Mutating a minibinder against a DUF2796 domain-containing protein

The starting design was a 72-residue minibinder that lay across a sheet of its target, a DUF2796 domain-containing protein from Paraglaciecola.

Target sequence: MAHAQQANLSAHVHGVSELNIVIGGNKLEMQLRSPAINIVGFEHKASTEQQIRKVKQSEVKLNDHKALFSFSSGGCRLTQAKIDLSDLIEHKTTEKDAHTHDHHKSDLDHSHEHEDEDEHGDHSEIVAHYYYDCEDMDELSSISLGFFDVFPAMQQINGIWITTSEQGAASLTRSNKTITF

Starting binder sequence: QRRRRITKREFRRLIRGFNSFFRRLFGGRLFRRLRRMLDYFDDDDDDEDFYDFLDDFMRLFRRARRRRRRRQ

Modelled complex:
Amino acid sequence: MAHAQQANLSAHVHGVSELNIVIGGNKLEMQLRSPAINIVGFEHKASTEQQIRKVKQSEVKLNDHKALFSFSSGGCRLTQAKIDLSDLIEHKTTEKDAHTHDHHKSDLDHSHEHEDEDEHGDHSEIVAHYYYDCEDMDELSSISLGFFDVFPAMQQINGIWITTSEQGAASLTRSNKTITF
Amino acid sequence: QRRRRITKREFRRLIRGFNSFFRRLFGGRLFRRLRRMLDYFDDDDDDEDFYDFLDDFMRLFRRARRRRRRRQ
């Protein structure tokens, strides 16, 4: 196959992530879905110590919600964050790691053959879901994003929201990083 | 801010990613019906029937907020 074409084939979502927002009652939830390269700089399971450390560092940044979201008002407080980095973490070992089958390490990606076609590993995603309670939701008028400062490789976020009064979508960038309701 | 309406594909992804939120808001029976209706739309990018459905969804969403009871 022509390898030059492959370079534009997989993982071409450089710098573009998606942020979905749902607001109802006093609950606000946000879900970031991003190609892993925008956050950790690669799109395969982490194998070297440096890659593993980068994944852990990125998890810490994703849990730092005050760096990622700034609310105009509304009395919002985080109640939970769920960060799914499983596409980047080896999990082929079903037994406890107490055994060391050297076999697990011959190759990093393990040749794999799961259900296969589902997740070839040519593209890894990170999903982060944030849960907020807001005491005065009617006063919330905007959310400003900090992702562009925290993850420099993230150049654009496609914001998609549904609230009790509207639905909408917009492209967000470093110079236009606020969703206004 | 350059705003637009959400697309059908975006709405499906959003519904899938917030399944528990909408199930709690609408109740299981109503939410399951809404998902079935969404599943029957064509995969076209832009569909008048989809936007009619989305309008109805938004009306139901507003009503659910007004009559909301905590599900706890």

The binder's N-terminal loop ran alongside the target strand around Ala169. Its first helix set Phe11, Leu14, Phe18, Phe21 and Phe22 against the sheet around target Val22 and Ile162, while Arg13 and Arg24 formed salt bridges with target Glu18 and Glu29. Its third helix covered the target's turn between Ile162 and Gln167. All structures and outcomes here were computed, so the verdicts reflect predicted interface scores rather than measured affinities. Each round's mutations were made in the binder and judged against the best design so far.

1. Ile6Gln, Phe18Asn and Phe61Leu together reduced predicted binding. Phe18 had spread across the target sheet from Asn20 to His129, whereas the small, polar Asn18 reached only target Val22. Leu61 likewise kept only target Thr164. Gln6 added hydrogen bonds to the target backbone but left Ile162. The lost aromatic packing probably outweighed those bonds.

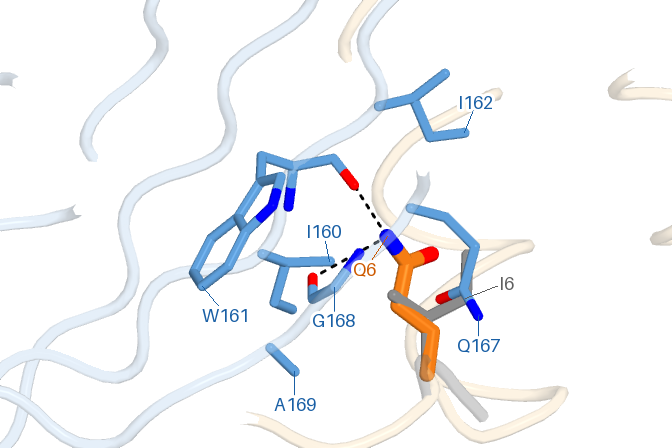
Ile6Gln beside target Ile160, Trp161, Gln167 and Gly168, with the old side chain gray, the new one orange and target residues blue. Only one of the repeated predictions is pictured each time, with dashes for its possible hydrogen bonds; the text goes by what most predictions agree on, which may be fewer bonds.

2. Arg5Ser, Phe18Lys and Phe61Trp were inferior by the score. Ser5 gained a hydrogen bond to target Gln167, and Trp61 extended its packing to target Val22, Ile23 and Gly24. Lys18 formed a salt bridge with target Glu29 but covered much less of the sheet, again suggesting that the ring at 18 was hard to replace.

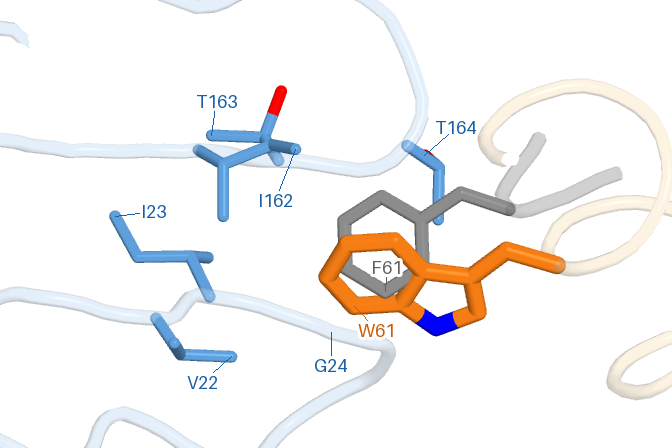
Phe61Trp among target Val22, Ile23, Gly24 and Ile162 to Thr164.

3. Gln1Asn and Asp44Glu left predicted binding unchanged, and the starting design remained the best so far. The shorter Asn1 gave up packing on target Ala170 and Ile179 and a hydrogen bond to the Thr180 backbone, so these terminal contacts apparently mattered little. Position 44 stayed off the target.

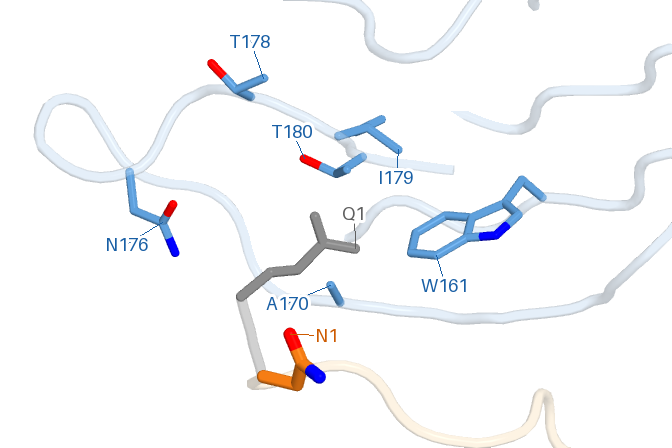
Gln1Asn near target Ala170, Ile179 and Thr180.

4. Arg5Tyr with Glu10Lys was predicted to be very harmful. Position 5 still only grazed the target, and Lys10 still rested on target Ile160. Nearby, however, binder Arg3 and Arg4 lost their hydrogen bonds to the target backbone, and Ile6 left target Ile162. Reversing a charge in this arginine-rich stretch may have unsettled the loop, though the tyrosine could also have been responsible.

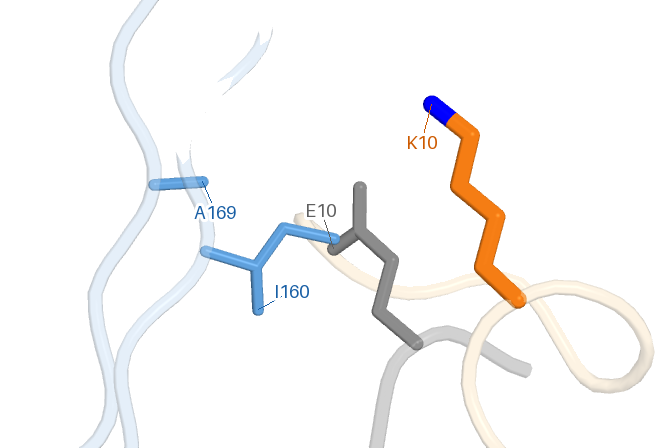
Glu10Lys beside target Ile160 and Ala169.

5. With Glu10Pro and Phe11Asn, predicted binding was sharply reduced, and the binder could no longer be placed reliably. The original residues had packed on target Ile160 and Ile162, respectively. Proline can distort a helix and asparagine is a poor partner for isoleucine, so either could have undermined the start of the first helix.

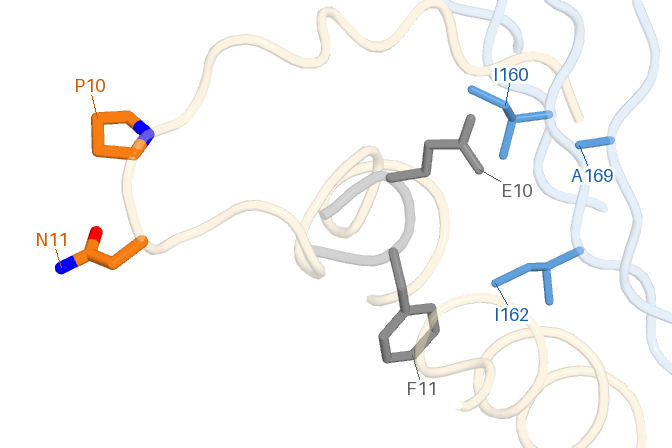
Glu10Pro and Phe11Asn laid onto the earlier design's pose, near target Ile160 and Ile162.

6. Arg5His and Phe22Leu were predicted to be harmless, but were not kept. His5 packed on target Gln167 and hydrogen-bonded to it, while Leu22 drew back from target Val22, which binder Phe61 now reached. Either these changes offset one another or neither position carried much weight.

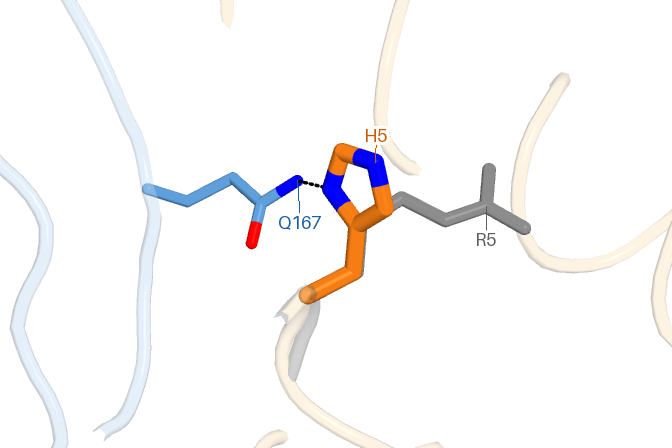
Arg5His beside target Gln167.

7. The pair Leu54Gly and Arg68Glu reduced predicted binding. Position 68 made no lasting contact in either form. Glycine removed the side chain that had rested on target Gln167, and binder Met58 lost that residue too. Since glycine also tends to weaken helices, it was the likelier cause.

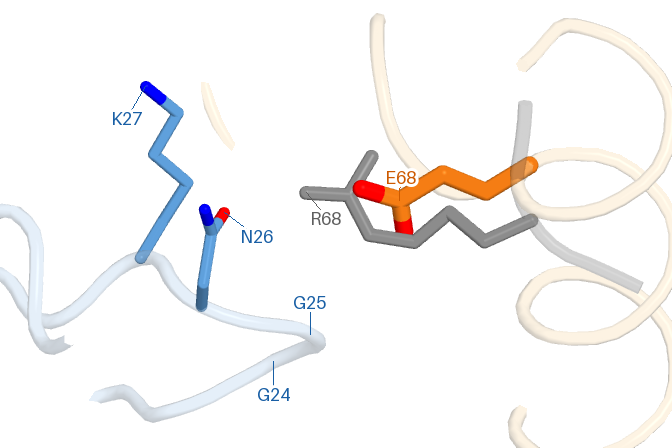
Arg68Glu, shown with target Gly24 to Lys27.

8. Glu10Phe, Phe22Tyr and Phe61Leu were level with the starting design by the score and were not retained. Phe10 and Tyr22 preserved the packing on target Ile160 and Val22, while Leu61 only brushed the target around Thr163. That the leucine was tolerated here shifted suspicion for round 1 toward positions 18 and 6.

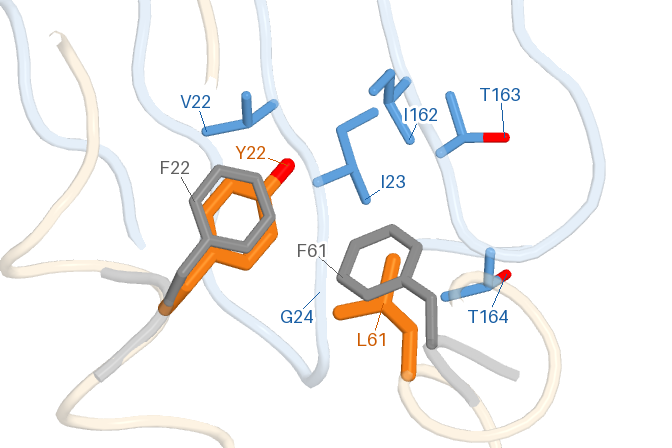
Phe61Leu and Phe22Tyr near target Val22, Ile23 and Ile162 to Thr164.

9. Leu14Thr and Phe18Arg were predicted to be harmful. The smaller Thr14 no longer reached target Val22. Arg18 bonded to the backbone of target Asn20 and paired with Glu29, but gave up Met30, Gln31 and His129. Once more, polar bonds seemed a poor exchange for broad hydrophobic coverage.

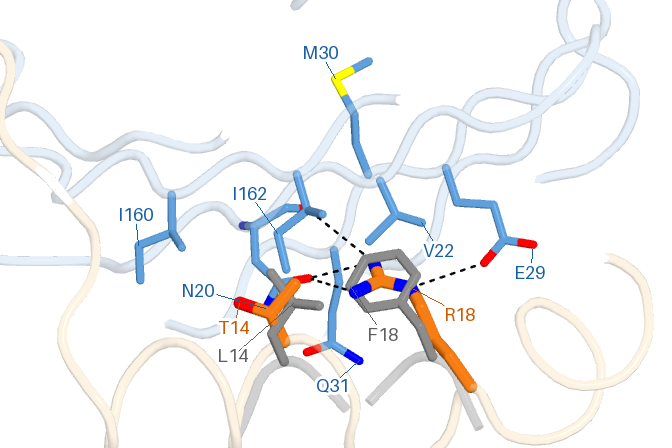
Phe18Arg and Leu14Thr over target Asn20, Val22, Glu29, Gln31 and Ile162.

10. Arg3Val with Phe11Ile proved inferior by the score. Position 3 traded a salt bridge with target Glu166 and a hydrogen bond to the Thr180 backbone for packing on Trp161. Ile11 still touched target Ile162, but binder Ile6 and Leu14 lost target Ile160 and Val22, respectively. The smaller, branched residue at 11 may have supported its neighbours less well, although this round could not separate the mutations.

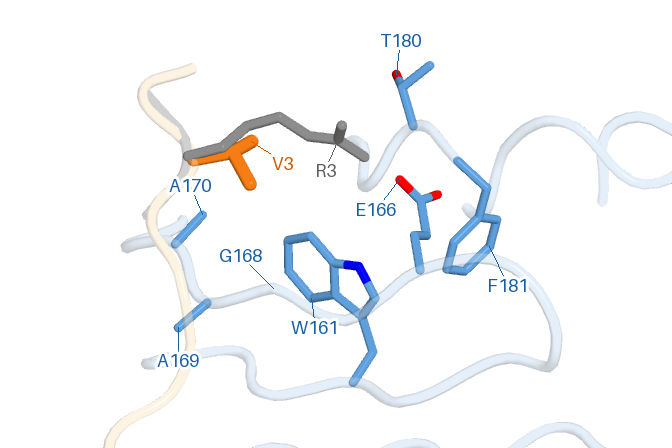
Arg3Val near target Trp161, Glu166 and Thr180.

11. Arg2Leu, Ile6Glu and Phe22Leu greatly reduced predicted binding and left no dependable model of the complex. Arg2 had hardly met the target, and Leu22 had been tolerated in round 6. That pointed to Glu6, which put a charge where isoleucine had lain against the hydrophobic target Ile160 and Ile162.

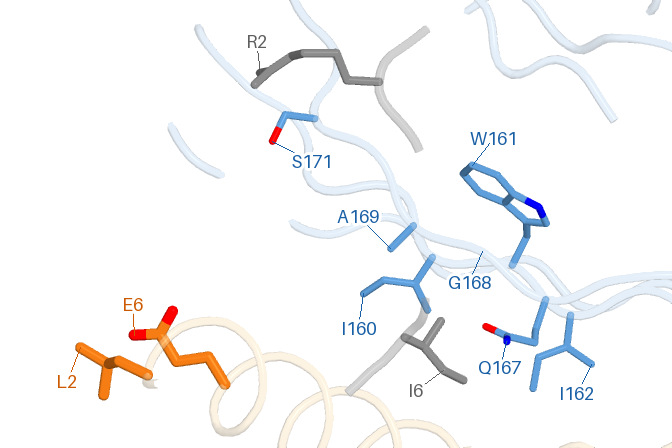
Ile6Glu and Arg2Leu laid onto the earlier design's pose, near target Ile160, Ile162, Gln167 and Ala169.

12. Arg3Val, Glu10Asp and Arg65Glu improved predicted binding, and all three were carried forward in a new best design. Val3 again packed on target Trp161, Asp10 stayed on Ile160, and Glu65 added Gly24 to its contact with Thr164. Binder Arg9 now bonded to the backbone of target Asn8, and Arg16 lay against target Arg33, its like charge perhaps offset by a salt bridge to Glu18. Binder Ile6 and Leu14 lost some contacts, and no single mutation could be credited. Val3 was evidently acceptable here, making Phe11Ile the stronger suspect in round 10.

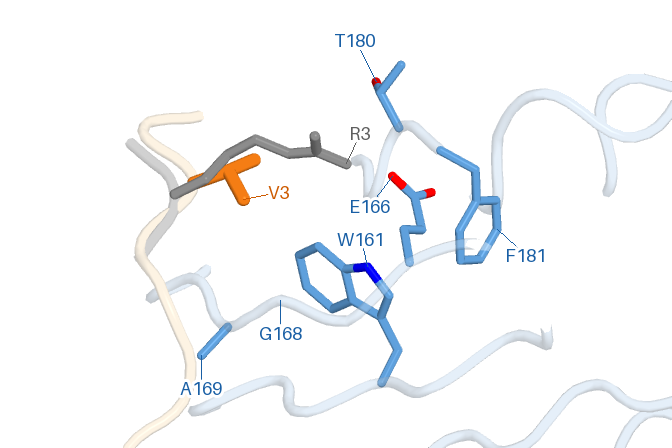
Arg3Val with target Trp161, Glu166, Ala169 and Thr180.

13. Arg16Lys, Leu54Ile and Met58Tyr were predicted to be harmful relative to the new best design. Lys16 let go of target Glu18 and Arg33, Ile54 left target Gln167, and binder Arg9 lost its bond to target Asn8. Tyr58 added packing on target Gln167 and hydrogen bonds to the backbone of Thr163 and Glu166, which apparently could not compensate.

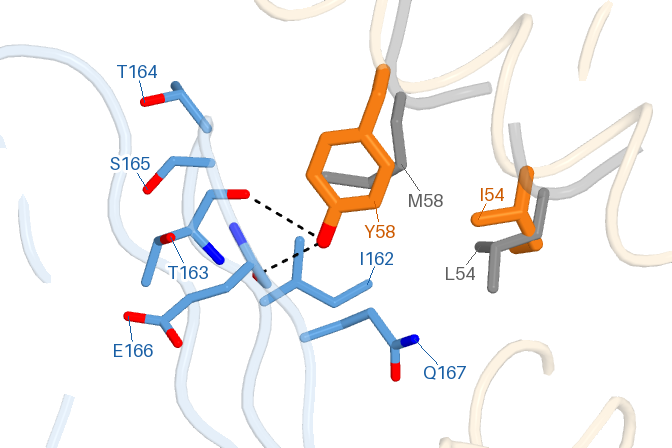
Met58Tyr against the target turn from Ile162 to Gln167.

14. After Gln1Leu and Arg16Lys, predicted binding was unchanged, so neither was kept. Leu1 packed on target Ala170 and Leu172 instead of reaching Ile179 and Thr180. Lys16 again came away from the target, this time without a net penalty. Its salt bridge therefore looked dispensable, and the setback in round 13 more likely arose at 54 or 58.

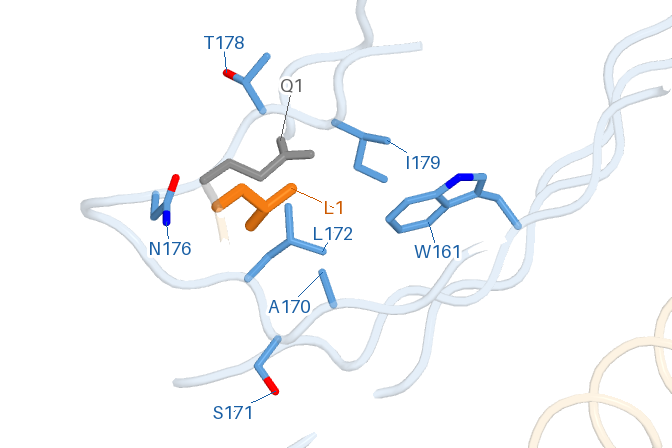
Gln1Leu near target Ala170, Leu172 and Ile179.

15. Gln1Pro with Met58Gln was superior by the score, and both mutations entered the best design so far. Pro1 settled against target Ala170, Leu172 and Asn176. Met58 had simply packed on target Ile162 and Thr164; Gln58 kept Ile162 and hydrogen-bonded to the backbone of Thr163 and Glu166. Binder Ile6 also regained its backbone bond to target Gln167. A slender amide plausibly suited the turn's exposed backbone, but Tyr58 had bonded to the same residues in an inferior design, so the bonds alone did not explain the gain, and proline may have shared in it.

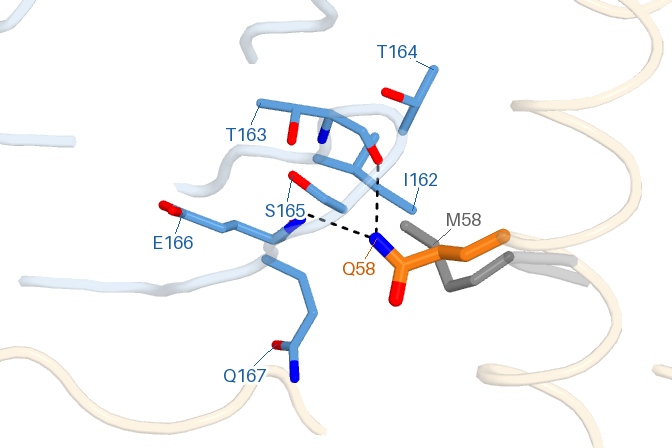
Met58Gln beside target Ile162, Thr163, Thr164 and Glu166.

16. Ile6Leu and Arg62Lys were predicted to be harmless and were not adopted. Leu6 held the existing contacts with target Gln167 and Gly168 and also reached Ile160, consistent with a site that accepts either aliphatic shape. Lys62 stayed against target Thr164 without arginine's hydrogen bond to its backbone, at no evident cost.

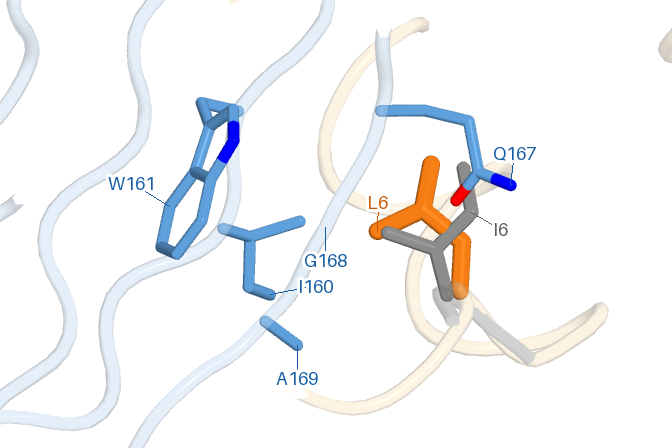
Ile6Leu near target Ile160, Gln167 and Gly168.

17. Arg4Ile, Asp10Phe and Glu65Gln were far inferior by the score. Each new residue kept its predecessor's target contacts, including the backbone pairing of position 4 with target Ala169, so the contacts did little to explain the size of the drop. Binder Arg13 left target Ile160 and came near the like-charged Arg33, and Gln58 slipped off target Ile162. Removing two acids from a very basic binder may have mattered, although Phe10 had been tolerated in round 8.

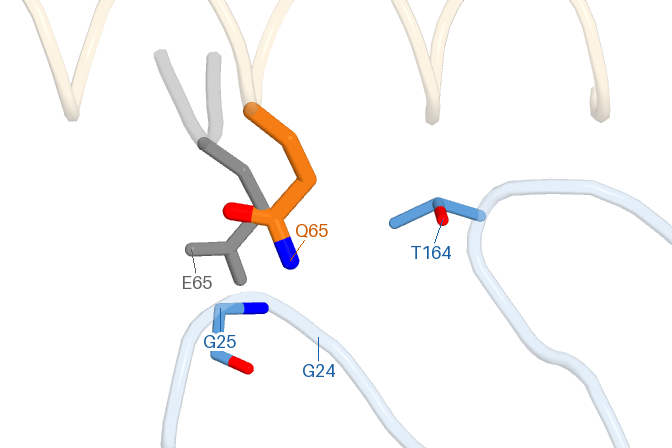
Glu65Gln beside target Gly24, Gly25 and Thr164.

18. Arg2Pro and Gly17Val left predicted binding essentially unchanged and were not kept. Position 2 stayed at the fringe of the interface. Val17 replaced a backbone hydrogen bond to target Gln31 with packing on Asn20 and Gln31, but binder Leu14 and Phe18, respectively, lost those same residues. The valine seemed mainly to take over surface already covered.

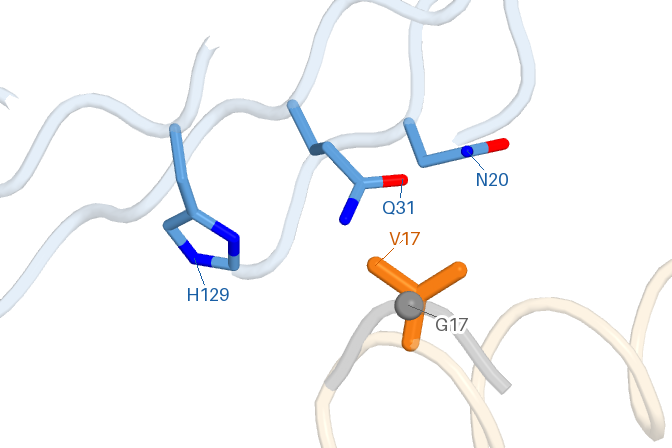
Gly17Val among target Asn20, Gln31 and His129.

The best design overall came from round 15 and carried Gln1Pro, Arg3Val, Glu10Asp, Met58Gln and Arg65Glu. It was superior to the start by the score, and its interface was modelled with confidence.

Final binder sequence: PRVRRITKRDFRRLIRGFNSFFRRLFGGRLFRRLRRMLDYFDDDDDDEDFYDFLDDFQRLFRRAERRRRRRQ

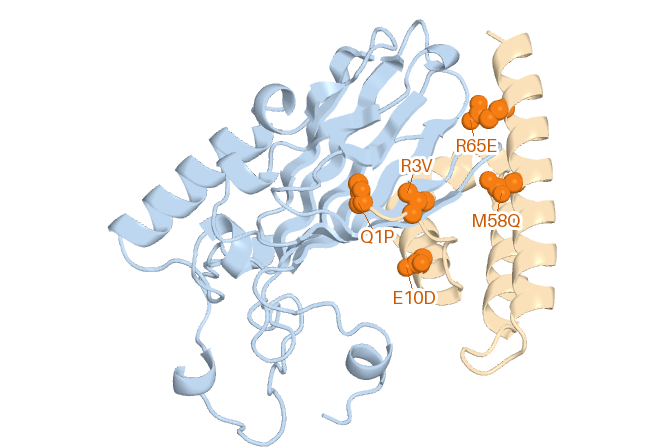
The final complex, with the target pale blue, the binder pale orange and side chains that differ from the start as orange spheres.

For this target, the predictions favored hydrophobic coverage of the sheet around its Asn20, Val22, Ile160 and Ile162, supplied by binder Phe11, Leu14 and Phe18. Every variant that shrank these residues or made them polar or charged fared worse, though always alongside other mutations. Binder position 6 suited isoleucine or leucine, in a loop whose backbone paired with target Gln167 and Ala169. At the target's turn, the favored combination was Leu54 on Gln167, Gln58 bonding to exposed backbone and Glu65 beside Thr164. Small nonpolar residues at 1 and 3 and an acid at 10 accompanied the gains. Binder Arg13 and Arg24 supplied salt bridges to target Glu18 and Glu29, but were never varied, while positions 1, 22 and 61 allowed some latitude.

The predictions argued against charge at binder positions 6 and 18, lysine or proline at 10, glycine at 54, and any trade of central hydrophobic packing for an extra hydrogen bond or salt bridge.